# Swapping side chains on an antibody against UPF0434 protein C0600_07955

A proline, flanked by two isoleucines just after a pair of aspartates, stood out on one loop of the target, the bacterial UPF0434 protein C0600_07955. The binder was an antibody Fv made of two chains, VH and VL.

Target sequence: MISQDLLEILACPIGKAPLELQDGKLVCTSCGAKYRIEDDIPIMLIEEAELPEGVESVNDLKCATDHIA

Starting design: VH: QVQLVQSGAEVKKPGSSVKVSCKASGGSFSLASISWVRQAPGQGLEYLGYILPYFDRTNYNEKFKGRVTITADKSTSTAYMELSSLRSEDTAVYYCARQDLPGVRGYGFANVWGQGTMVTVSS VL: DVVMTQSPLSLPVTLGQPASISCRSSQSLVYSNGYTSLNWFQQRPGQSPRRLIYKVSNRDSGVPDRFSGSGSGTDFTLKISRVEAEDVGVYYCMQSLHGLRTFGQGTKLEIK

The two are predicted to dock like this:
Amino acid sequence: MISQDLLEILACPIGKAPLELQDGKLVCTSCGAKYRIEDDIPIMLIEEAELPEGVESVNDLKCATDHIA
Amino acid sequence: QVQLVQSGAEVKKPGSSVKVSCKASGGSFSLASISWVRQAPGQGLEYLGYILPYFDRTNYNEKFKGRVTITADKSTSTAYMELSSLRSEDTAVYYCARQDLPGVRGYGFANVWGQGTMVTVSS
Amino acid sequence: DVVMTQSPLSLPVTLGQPASISCRSSQSLVYSNGYTSLNWFQQRPGQSPRRLIYKVSNRDSGVPDRFSGSGSGTDFTLKISRVEAEDVGVYYCMQSLHGLRTFGQGTKLEIK
């Protein structure tokens, strides 16, 4: 189980927004990208992010468009 | 600023092992990725593997699985790479590199390299 | 295995002129969620490598804006708009598809 202390220092790797624990995954509170947890290790890799329904590319996430420069 | 300082050069006989150290200063050690890369004389870069010290989780290049062991000591902020059953083709400069973990608050995407450690394998 | 092929392997350039280095992967570097991660490293003579570009086109901190990266799929390019004497060295592309990191063979940039 991920500790509260670890959860408080994690942020979405795309846009740095806070994350919430939902259904055993870490979910970005801004863009909705989801990151799996394996053996209590958060897999915070953008290439493995699960996209929210209706989004086909990481580049279309709010977090990504806000930080594309 | 994060700095990585590696242990000194080594001369080894074939069949022996070498353990190279990589000490980090000036930043968080445990919440980073420490990678090992080597470069034979006059050659390009070759990836060996990494460790995530907070999680004590390693990942190795399949070419070196079985001969390479990467460890970390969080209390001294030091990572280690041990390569066993040395051969002459293992003669190389061995680098450690630190990458900020994606998804840690306050971290950027900093990538920092150690100065390199020459390991010479000769009979 | 993903093979990274760089071209040219040797690149003599006149000071102040542009330079372009190509990197081609044997497989697409685009993940199923659309993410692409292709990095460029510089190694000056006698020094450790340093990262210049991450995620295809993002300059690392302290990297001059004369360096730019572009590309998609299997074809990627590093450009230097105006080569300076300090740019001498070997340039490597790198991919990390499926957790295995693979470098290109390197491109040696020299001043004519």

All structures and outcomes here were computed, and none was tested by experiment. A script chose the swaps, and each variant was built on the best design so far and compared with it. Residues are numbered sequentially along each chain, without an antibody numbering scheme.

## VH L101F

VH Leu101 lay in CDR-H3, with no contacts to inspect because the starting design had no reliable placement on the target. The L101F variant was predicted to bind better, and the swap was kept. The new phenylalanine rested against target Leu10 and Pro42, suggesting that its broad ring helped settle the loop on this nonpolar patch.

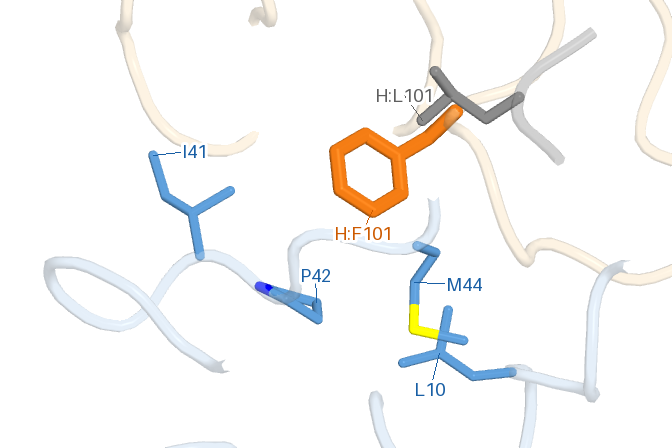
VH L101F is shown with the old side chain in gray, the new one in orange, and target Leu10, Ile41, Pro42 and Met44 in blue. Throughout, dashed lines are the polar contacts of just the one model drawn; only those that persist from model to model count as bonds in the text.

## VH F101I/F109D

Isoleucine replaced the VH ring lying on target Leu10 and Pro42, while aspartate replaced VH Phe109, which had no lasting target contact. If I had to sum up the prediction in a word, it would be neutral, and neither swap was kept. Neither new residue engaged the target, and VH Leu31 lost touch with target Leu6. The contacts did not explain why these losses cost so little.

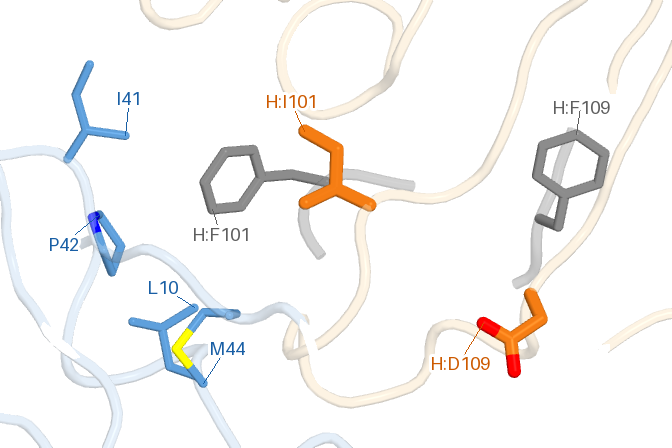
VH F101I/F109D is shown with target Leu10, Ile41, Pro42 and Met44.

## VH F101Y/R105P

VH Phe101, on target Leu10 and Pro42, gained a hydroxyl. Proline replaced VH Arg105, which lay against target Ile9 and Ala11 and shared a backbone hydrogen bond with that isoleucine. The complex was predicted to hold about as tightly as the best design so far, which stayed unchanged.

VH Tyr101 touched target Leu10 and Met44 and hydrogen-bonded to the backbone of target Pro42, while VH Pro105 only grazed target Ile9. A gain at one position may have offset a loss at the other.

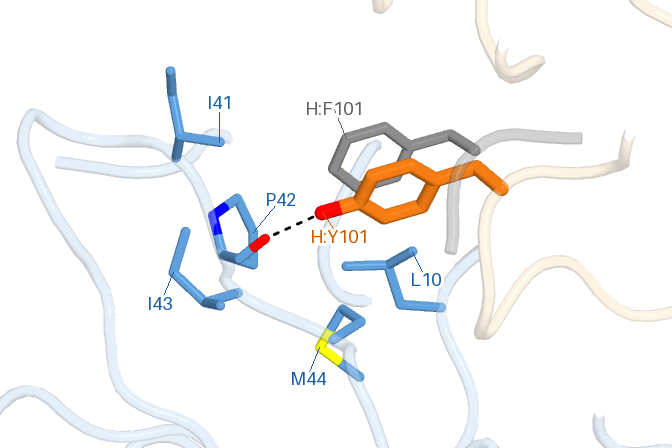
VH F101Y appears beside target Leu10, Pro42 and Met44.

## VH F55M/G103L with VL N33L

VH Phe55 in CDR-H2 covered target Leu6, Ile41 and Pro42, and VH Gly103 shared a backbone hydrogen bond with target Ala11. VL Asn33 in CDR-L1 hydrogen-bonded to the target backbone at Ile46, Glu47, Ala49 and Val58, and nestled against target Leu51 and Val58.

In simulations, the variant bound far less favorably, with no dependable placement, and was dropped. Leucine cannot make side-chain hydrogen bonds as asparagine does, although any of the three swaps could have been responsible.

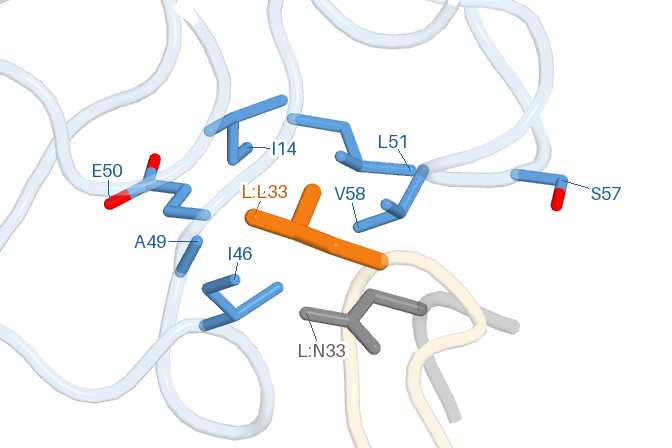
VL N33L is laid onto the earlier design's pose, near target Ile46, Ala49, Leu51 and Val58.

## VH F55Y with VL N33M

A hydroxyl was added to the VH ring covering target Leu6, Ile41 and Pro42, and methionine replaced the VL asparagine bonded to the target backbone. On this prediction, the pair would make binding much weaker, so it was discarded. No clear binding arrangement emerged. Losing the amide was a plausible cause, as was pushing a hydroxyl into a nonpolar patch.

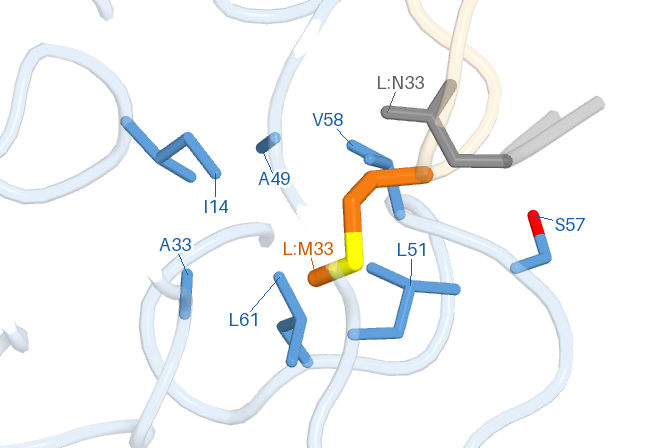
VL N33M is overlaid on the earlier pose, among target Ala49, Leu51 and Val58.

## VH F55M/R57S with VL Y54F

VH Phe55 shared target Ile41 with VH Arg57, which also formed a salt bridge to target Asp39. VL Tyr54, in the framework, had no regular target partner. The variant was predicted to bind far worse and was set aside, its position on the target unresolved. Removing a ring and a charge together probably weakened the hold of CDR-H2.

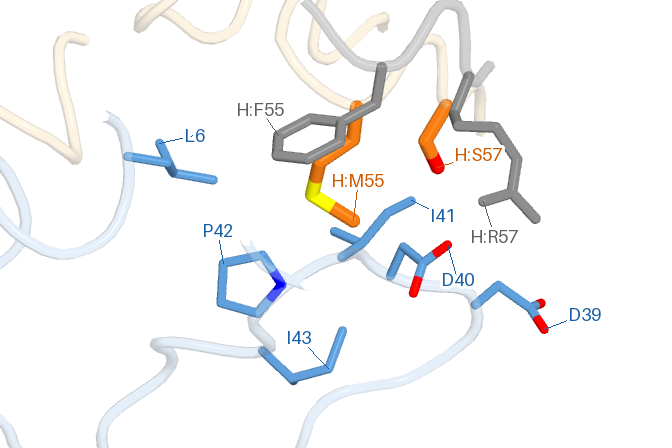
VH F55M/R57S is placed on the earlier pose with target Leu6, Asp39, Ile41 and Pro42.

## VH L31Y with VL Y31D/Y35H

VH Leu31 in CDR-H1 met Leu6 and Ile9 on a target helix. VL Tyr31 leaned on target Glu47, and VL Tyr35 on target Ile46, Glu47 and Val58. Summed up briefly, the prediction was much worse, and the swaps were dropped. No trustworthy pose remained. An aspartate beside target Glu47 may have been repelled, though the other swaps could also have disturbed the packing.

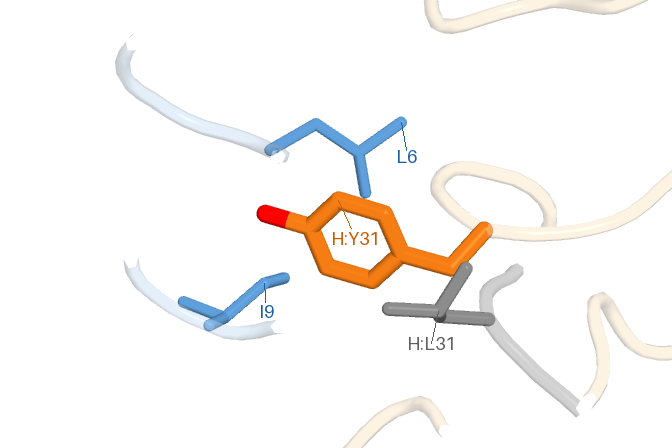
VH L31Y is drawn with target Leu6 and Ile9.

## VH L31W/R57Y/R105F

Aromatic rings replaced three VH residues: Leu31 on target Leu6 and Ile9, Arg57 on target Asp39 and Ile41, and Arg105 on target Ile9 and Ala11. The modelled complex held far less tightly than the best design so far, and the variant was discarded. It had no settled geometry. Crowding at the target helix and loss of the salt bridge were both possible causes.

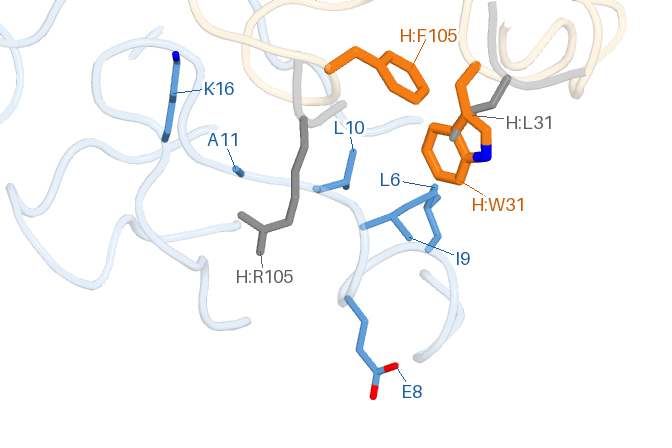
VH L31W/R105F is laid onto the earlier pose beside target Leu6, Ile9 and Ala11.

## VL S32R/Y35F

VL Ser32 only brushed target Glu56, while VL Tyr35 rested on target Ile46, Glu47 and Val58. In simulations, the variant bound about as favorably as the best design so far and was not adopted. VL Arg32 found no lasting partner, and VL Phe35 retained target Ile46 and Glu47. The ring therefore seemed to matter more than its hydroxyl.

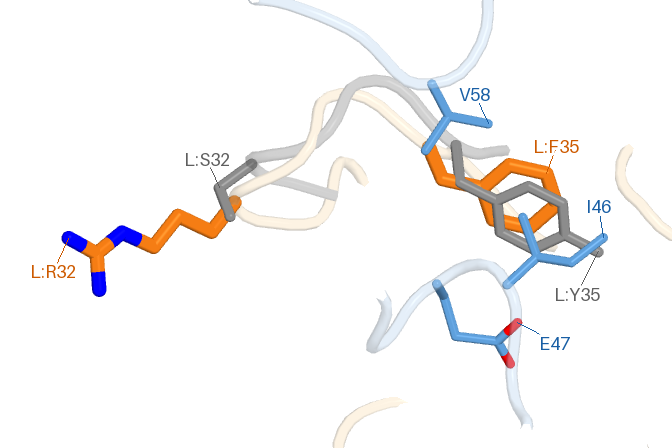
VL S32R/Y35F appears with target Ile46, Glu47 and Val58.

## VH R105P with VL Y31N

These swaps replaced the VH arginine on target Ile9 and Ala11 and the VL tyrosine on target Glu47. On this prediction, they would make binding weaker, and they were not kept. The antibody could not be placed reliably. Because the proline had already appeared in a neutral variant, suspicion fell on the asparagine, perhaps too short to lie along target Glu47.

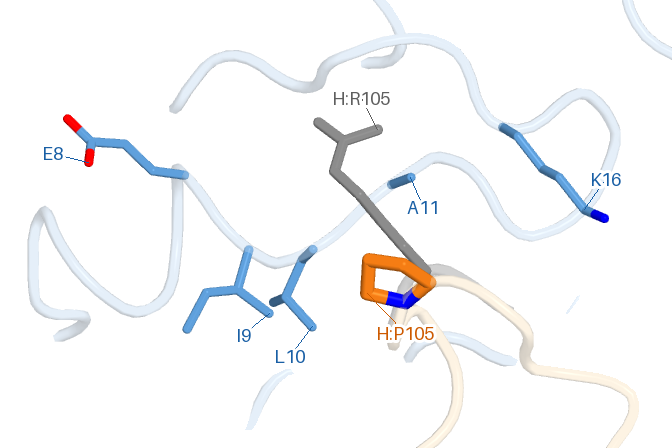
VH R105P is shown near target Ile9, Ala11 and Lys16.

## VH S33T/R105P with VL Y35F

VH Ser33 in CDR-H1 had no persistent target contact. VH Arg105 still met target Ile9 and Ala11, and VL Tyr35 met target Ile46, Glu47 and Val58. The variant was predicted to bind better, and all three swaps were carried forward.

VH Thr33 stayed off the target, VH Pro105 sat against target Ile9 without the backbone hydrogen bond, and VL Phe35 kept all three partners. The salt bridge from VH Arg57 to target Asp39 disappeared. The contacts offered no clear reason for the gain. Proline may have stiffened CDR-H3, but no swap was tested alone.

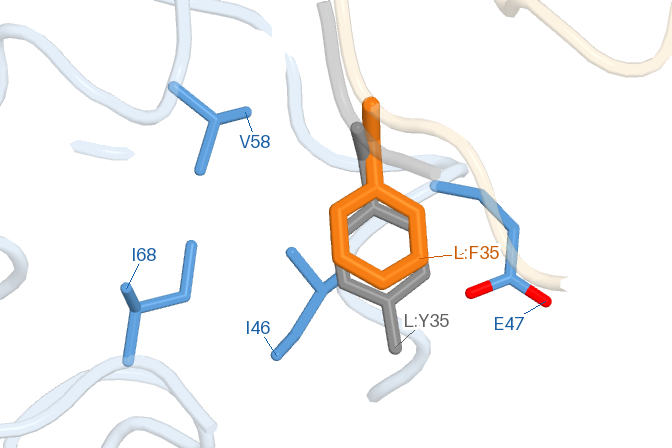
VL Y35F is drawn with target Ile46, Glu47, Val58 and Ile68.

## VH L52P with VL Y31R/N33D

VH Leu52 in CDR-H2 made no consistent target contact, and VL Tyr31 touched target Glu47. VL Asn33 now bonded to the target backbone at Ile46, Ala49 and Val58. In short, the prediction was far worse, with no credible pose, and nothing was kept. Aspartate has asparagine's shape but cannot donate hydrogen bonds to backbone carbonyls, which may have mattered. The proline or arginine could also have contributed.

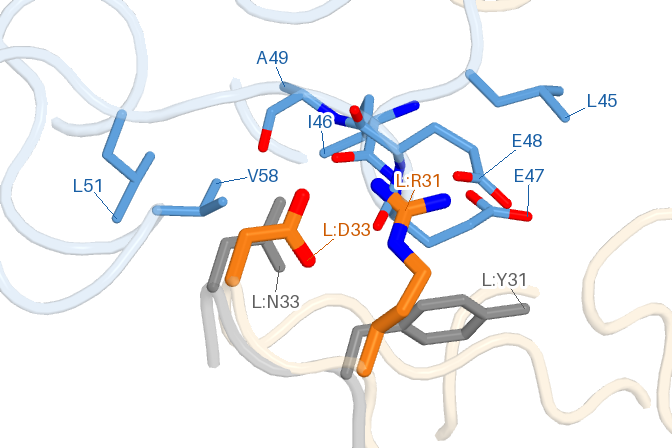
VL Y31R/N33D is overlaid on the earlier pose with target Ile46, Glu47, Ala49 and Val58.

## VH Y54R/F55V/G103I

In CDR-H2, VH Tyr54 touched target Leu6, and VH Phe55 covered target Leu6, Ile41 and Pro42. VH Gly103 bonded backbone to backbone with target Ala11. The complex was expected to hold much less tightly, and the variant was dropped. Its placement was uncertain. Losing two rings may have uncovered the nonpolar patch, while a branched residue replacing glycine could have kept the backbones apart.

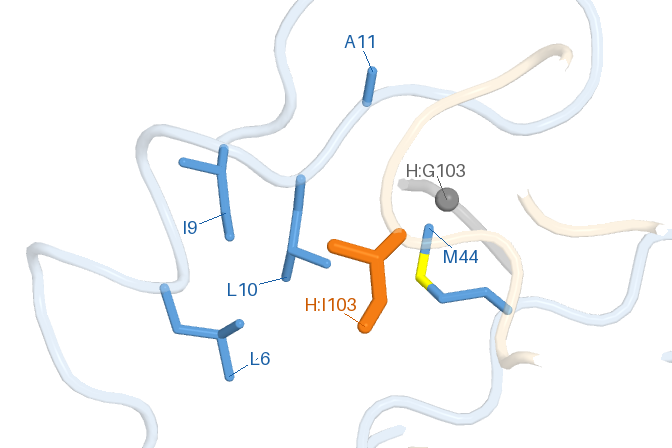
VH G103I appears among target Ile9, Leu10, Ala11 and Met44.

## VL N33V

Valine replaced the VL asparagine that bonded to the target backbone and lay against target Leu51 and Val58. In simulations, the variant bound far less favorably and was rejected. This swap alone left the antibody without a convincing pose. Valine is similar in size but branched and nonpolar, so the amide's hydrogen bonds were probably central, consistent with the earlier leucine, methionine and aspartate variants.

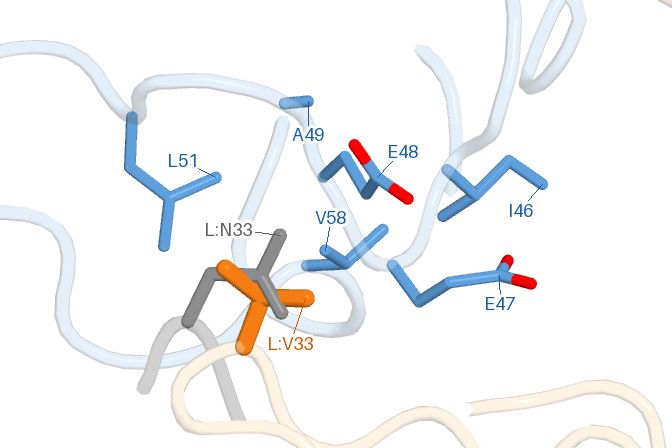
VL N33V is shown with target Ile46, Ala49, Leu51 and Val58.

## VH R57N with VL N33Y

VH Arg57 lay against target Ile41, and VL Asn33 still held the target backbone. On this prediction, replacing both would make binding far weaker, so both stayed. No reliable contacts could be read. Tyrosine can donate a hydrogen bond, but its hydroxyl probably reached too far to stand in for the amide. The VH swap's share was unknown.

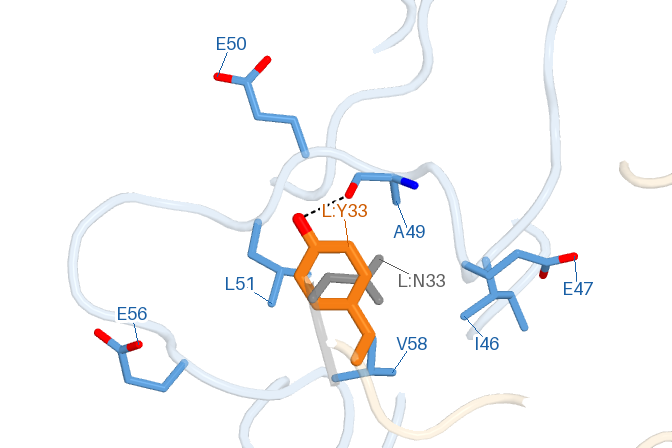
VL N33Y is drawn near target Ile46, Ala49, Leu51 and Val58.

## VH Y54G with VL Y31F

VH Tyr54, on target Leu6, lost its whole side chain, while VL Tyr31, on target Glu47, lost only its hydroxyl. My one word for this prediction would be worse, and the pair was dropped. VL Phe31 still met target Glu47, but VH Gly54 had no steady partner, and VH Leu31 lost target Leu6 and Ile9. That pattern suggested the missing VH ring had supported its neighbor against the helix.

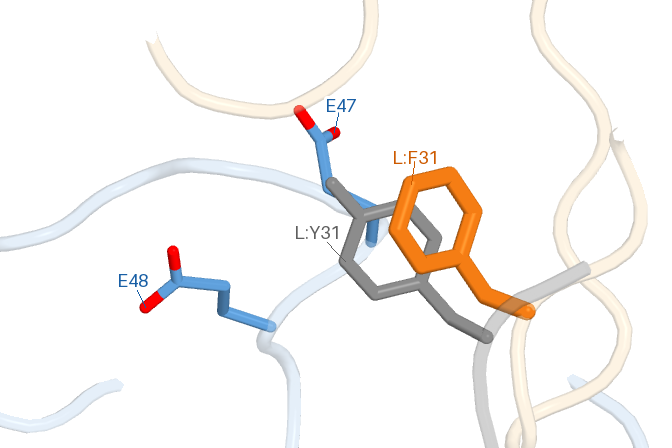
VL Y31F appears beside target Glu47 and Glu48.

## VH G106T with VL Y31K

VH Gly106 in CDR-H3 had no lasting target contact, and VL Tyr31 rested on target Glu47. The computed complex held more tightly than the best design so far, and both swaps were kept.

VL Lys31 lay along target Glu47, VH Thr106 remained off the target, and the backbone of VH Pro105 gained a hydrogen bond to target Lys16. Lysine's long, positive side chain may have suited the acidic surroundings, although no salt bridge appeared. Threonine may equally have helped by reshaping its loop.

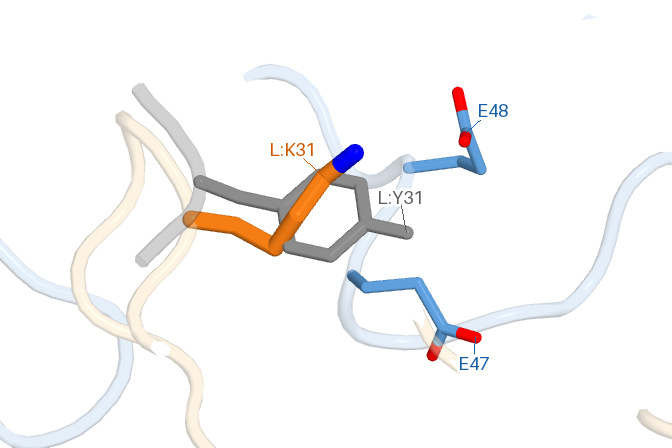
VL Y31K is shown with target Glu47 and Glu48.

## VH T58A/N111E

Neither VH Thr58 in CDR-H2 nor VH Asn111 in CDR-H3 touched the target consistently. The variant was predicted to bind better, and both swaps were kept.

The new residues also lacked steady contacts. Elsewhere, VL His98 gained a hydrogen bond to target Glu48, and VL Asn33 settled against target Glu47. VL Leu97 left that glutamate, and VH Arg57 lost a hydrogen bond to the backbone of target Asp39. The benefit was presumably indirect and could not be assigned to either swap.

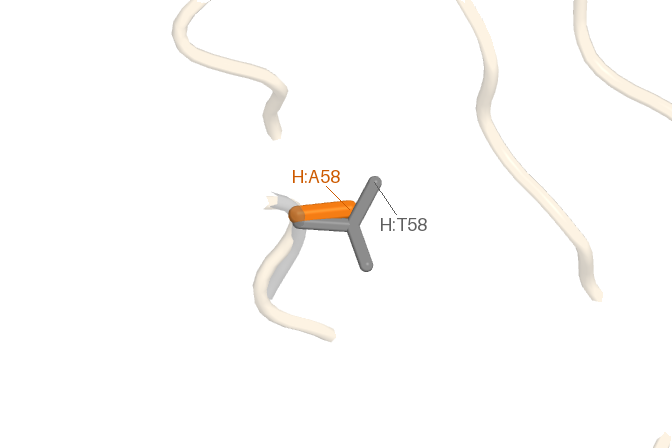
VH T58A is shown with no target residue close enough to draw.

## The final design

The best design overall combined VH S33T/T58A/L101F/R105P/G106T/N111E with VL Y31K/Y35F. It was predicted to bind far better than the start, with moderate confidence in its interface.

Final design: VH: QVQLVQSGAEVKKPGSSVKVSCKASGGSFSLATISWVRQAPGQGLEYLGYILPYFDRANYNEKFKGRVTITADKSTSTAYMELSSLRSEDTAVYYCARQDFPGVPTYGFAEVWGQGTMVTVSS VL: DVVMTQSPLSLPVTLGQPASISCRSSQSLVKSNGFTSLNWFQQRPGQSPRRLIYKVSNRDSGVPDRFSGSGSGTDFTLKISRVEAEDVGVYYCMQSLHGLRTFGQGTKLEIK

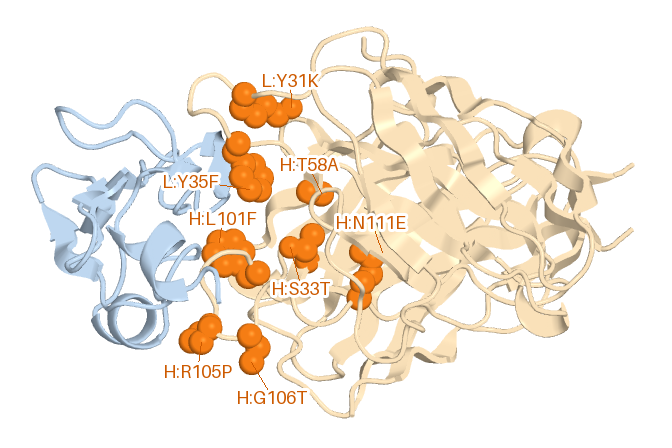
The final complex shows the target in pale blue, the binder in pale orange, and side chains changed from the start as orange spheres.

## What the predictions favored

The predictions favored nonpolar cover for target Leu6, Ile9, Leu10, Ile41 and Pro42, supplied by VH Leu31 and the rings of VH Tyr54, Phe55 and Phe101. VH L101F was the only gain traced to one swap, though tyrosine and isoleucine were tolerated there in combinations. Nearby, VH Pro102 met target Met44 and Leu45, tiny VH Gly103 bonded to the backbone of target Ala11, and VH Arg57 again paired its charge with target Asp39 in the final model.

On VL, the clearest preference was for the small amide of Asn33, bonded to the target backbone at Ile46, Glu47 and Ala49. Every variant that replaced it was predicted to bind far worse. Around it, the models favored a ring at VL position 35 against target Ile46 and Glu47, a long side chain such as lysine at VL position 31, and a hydrogen-bonding partner for target Glu48 in VL His98.

Above all, the predictions argued against replacing VL Asn33. Less firmly, because the swaps came in groups, they argued against removing the CDR-H2 rings or VH Arg57, enlarging VH Leu31 or Gly103, and putting a short or acidic residue at VL position 31.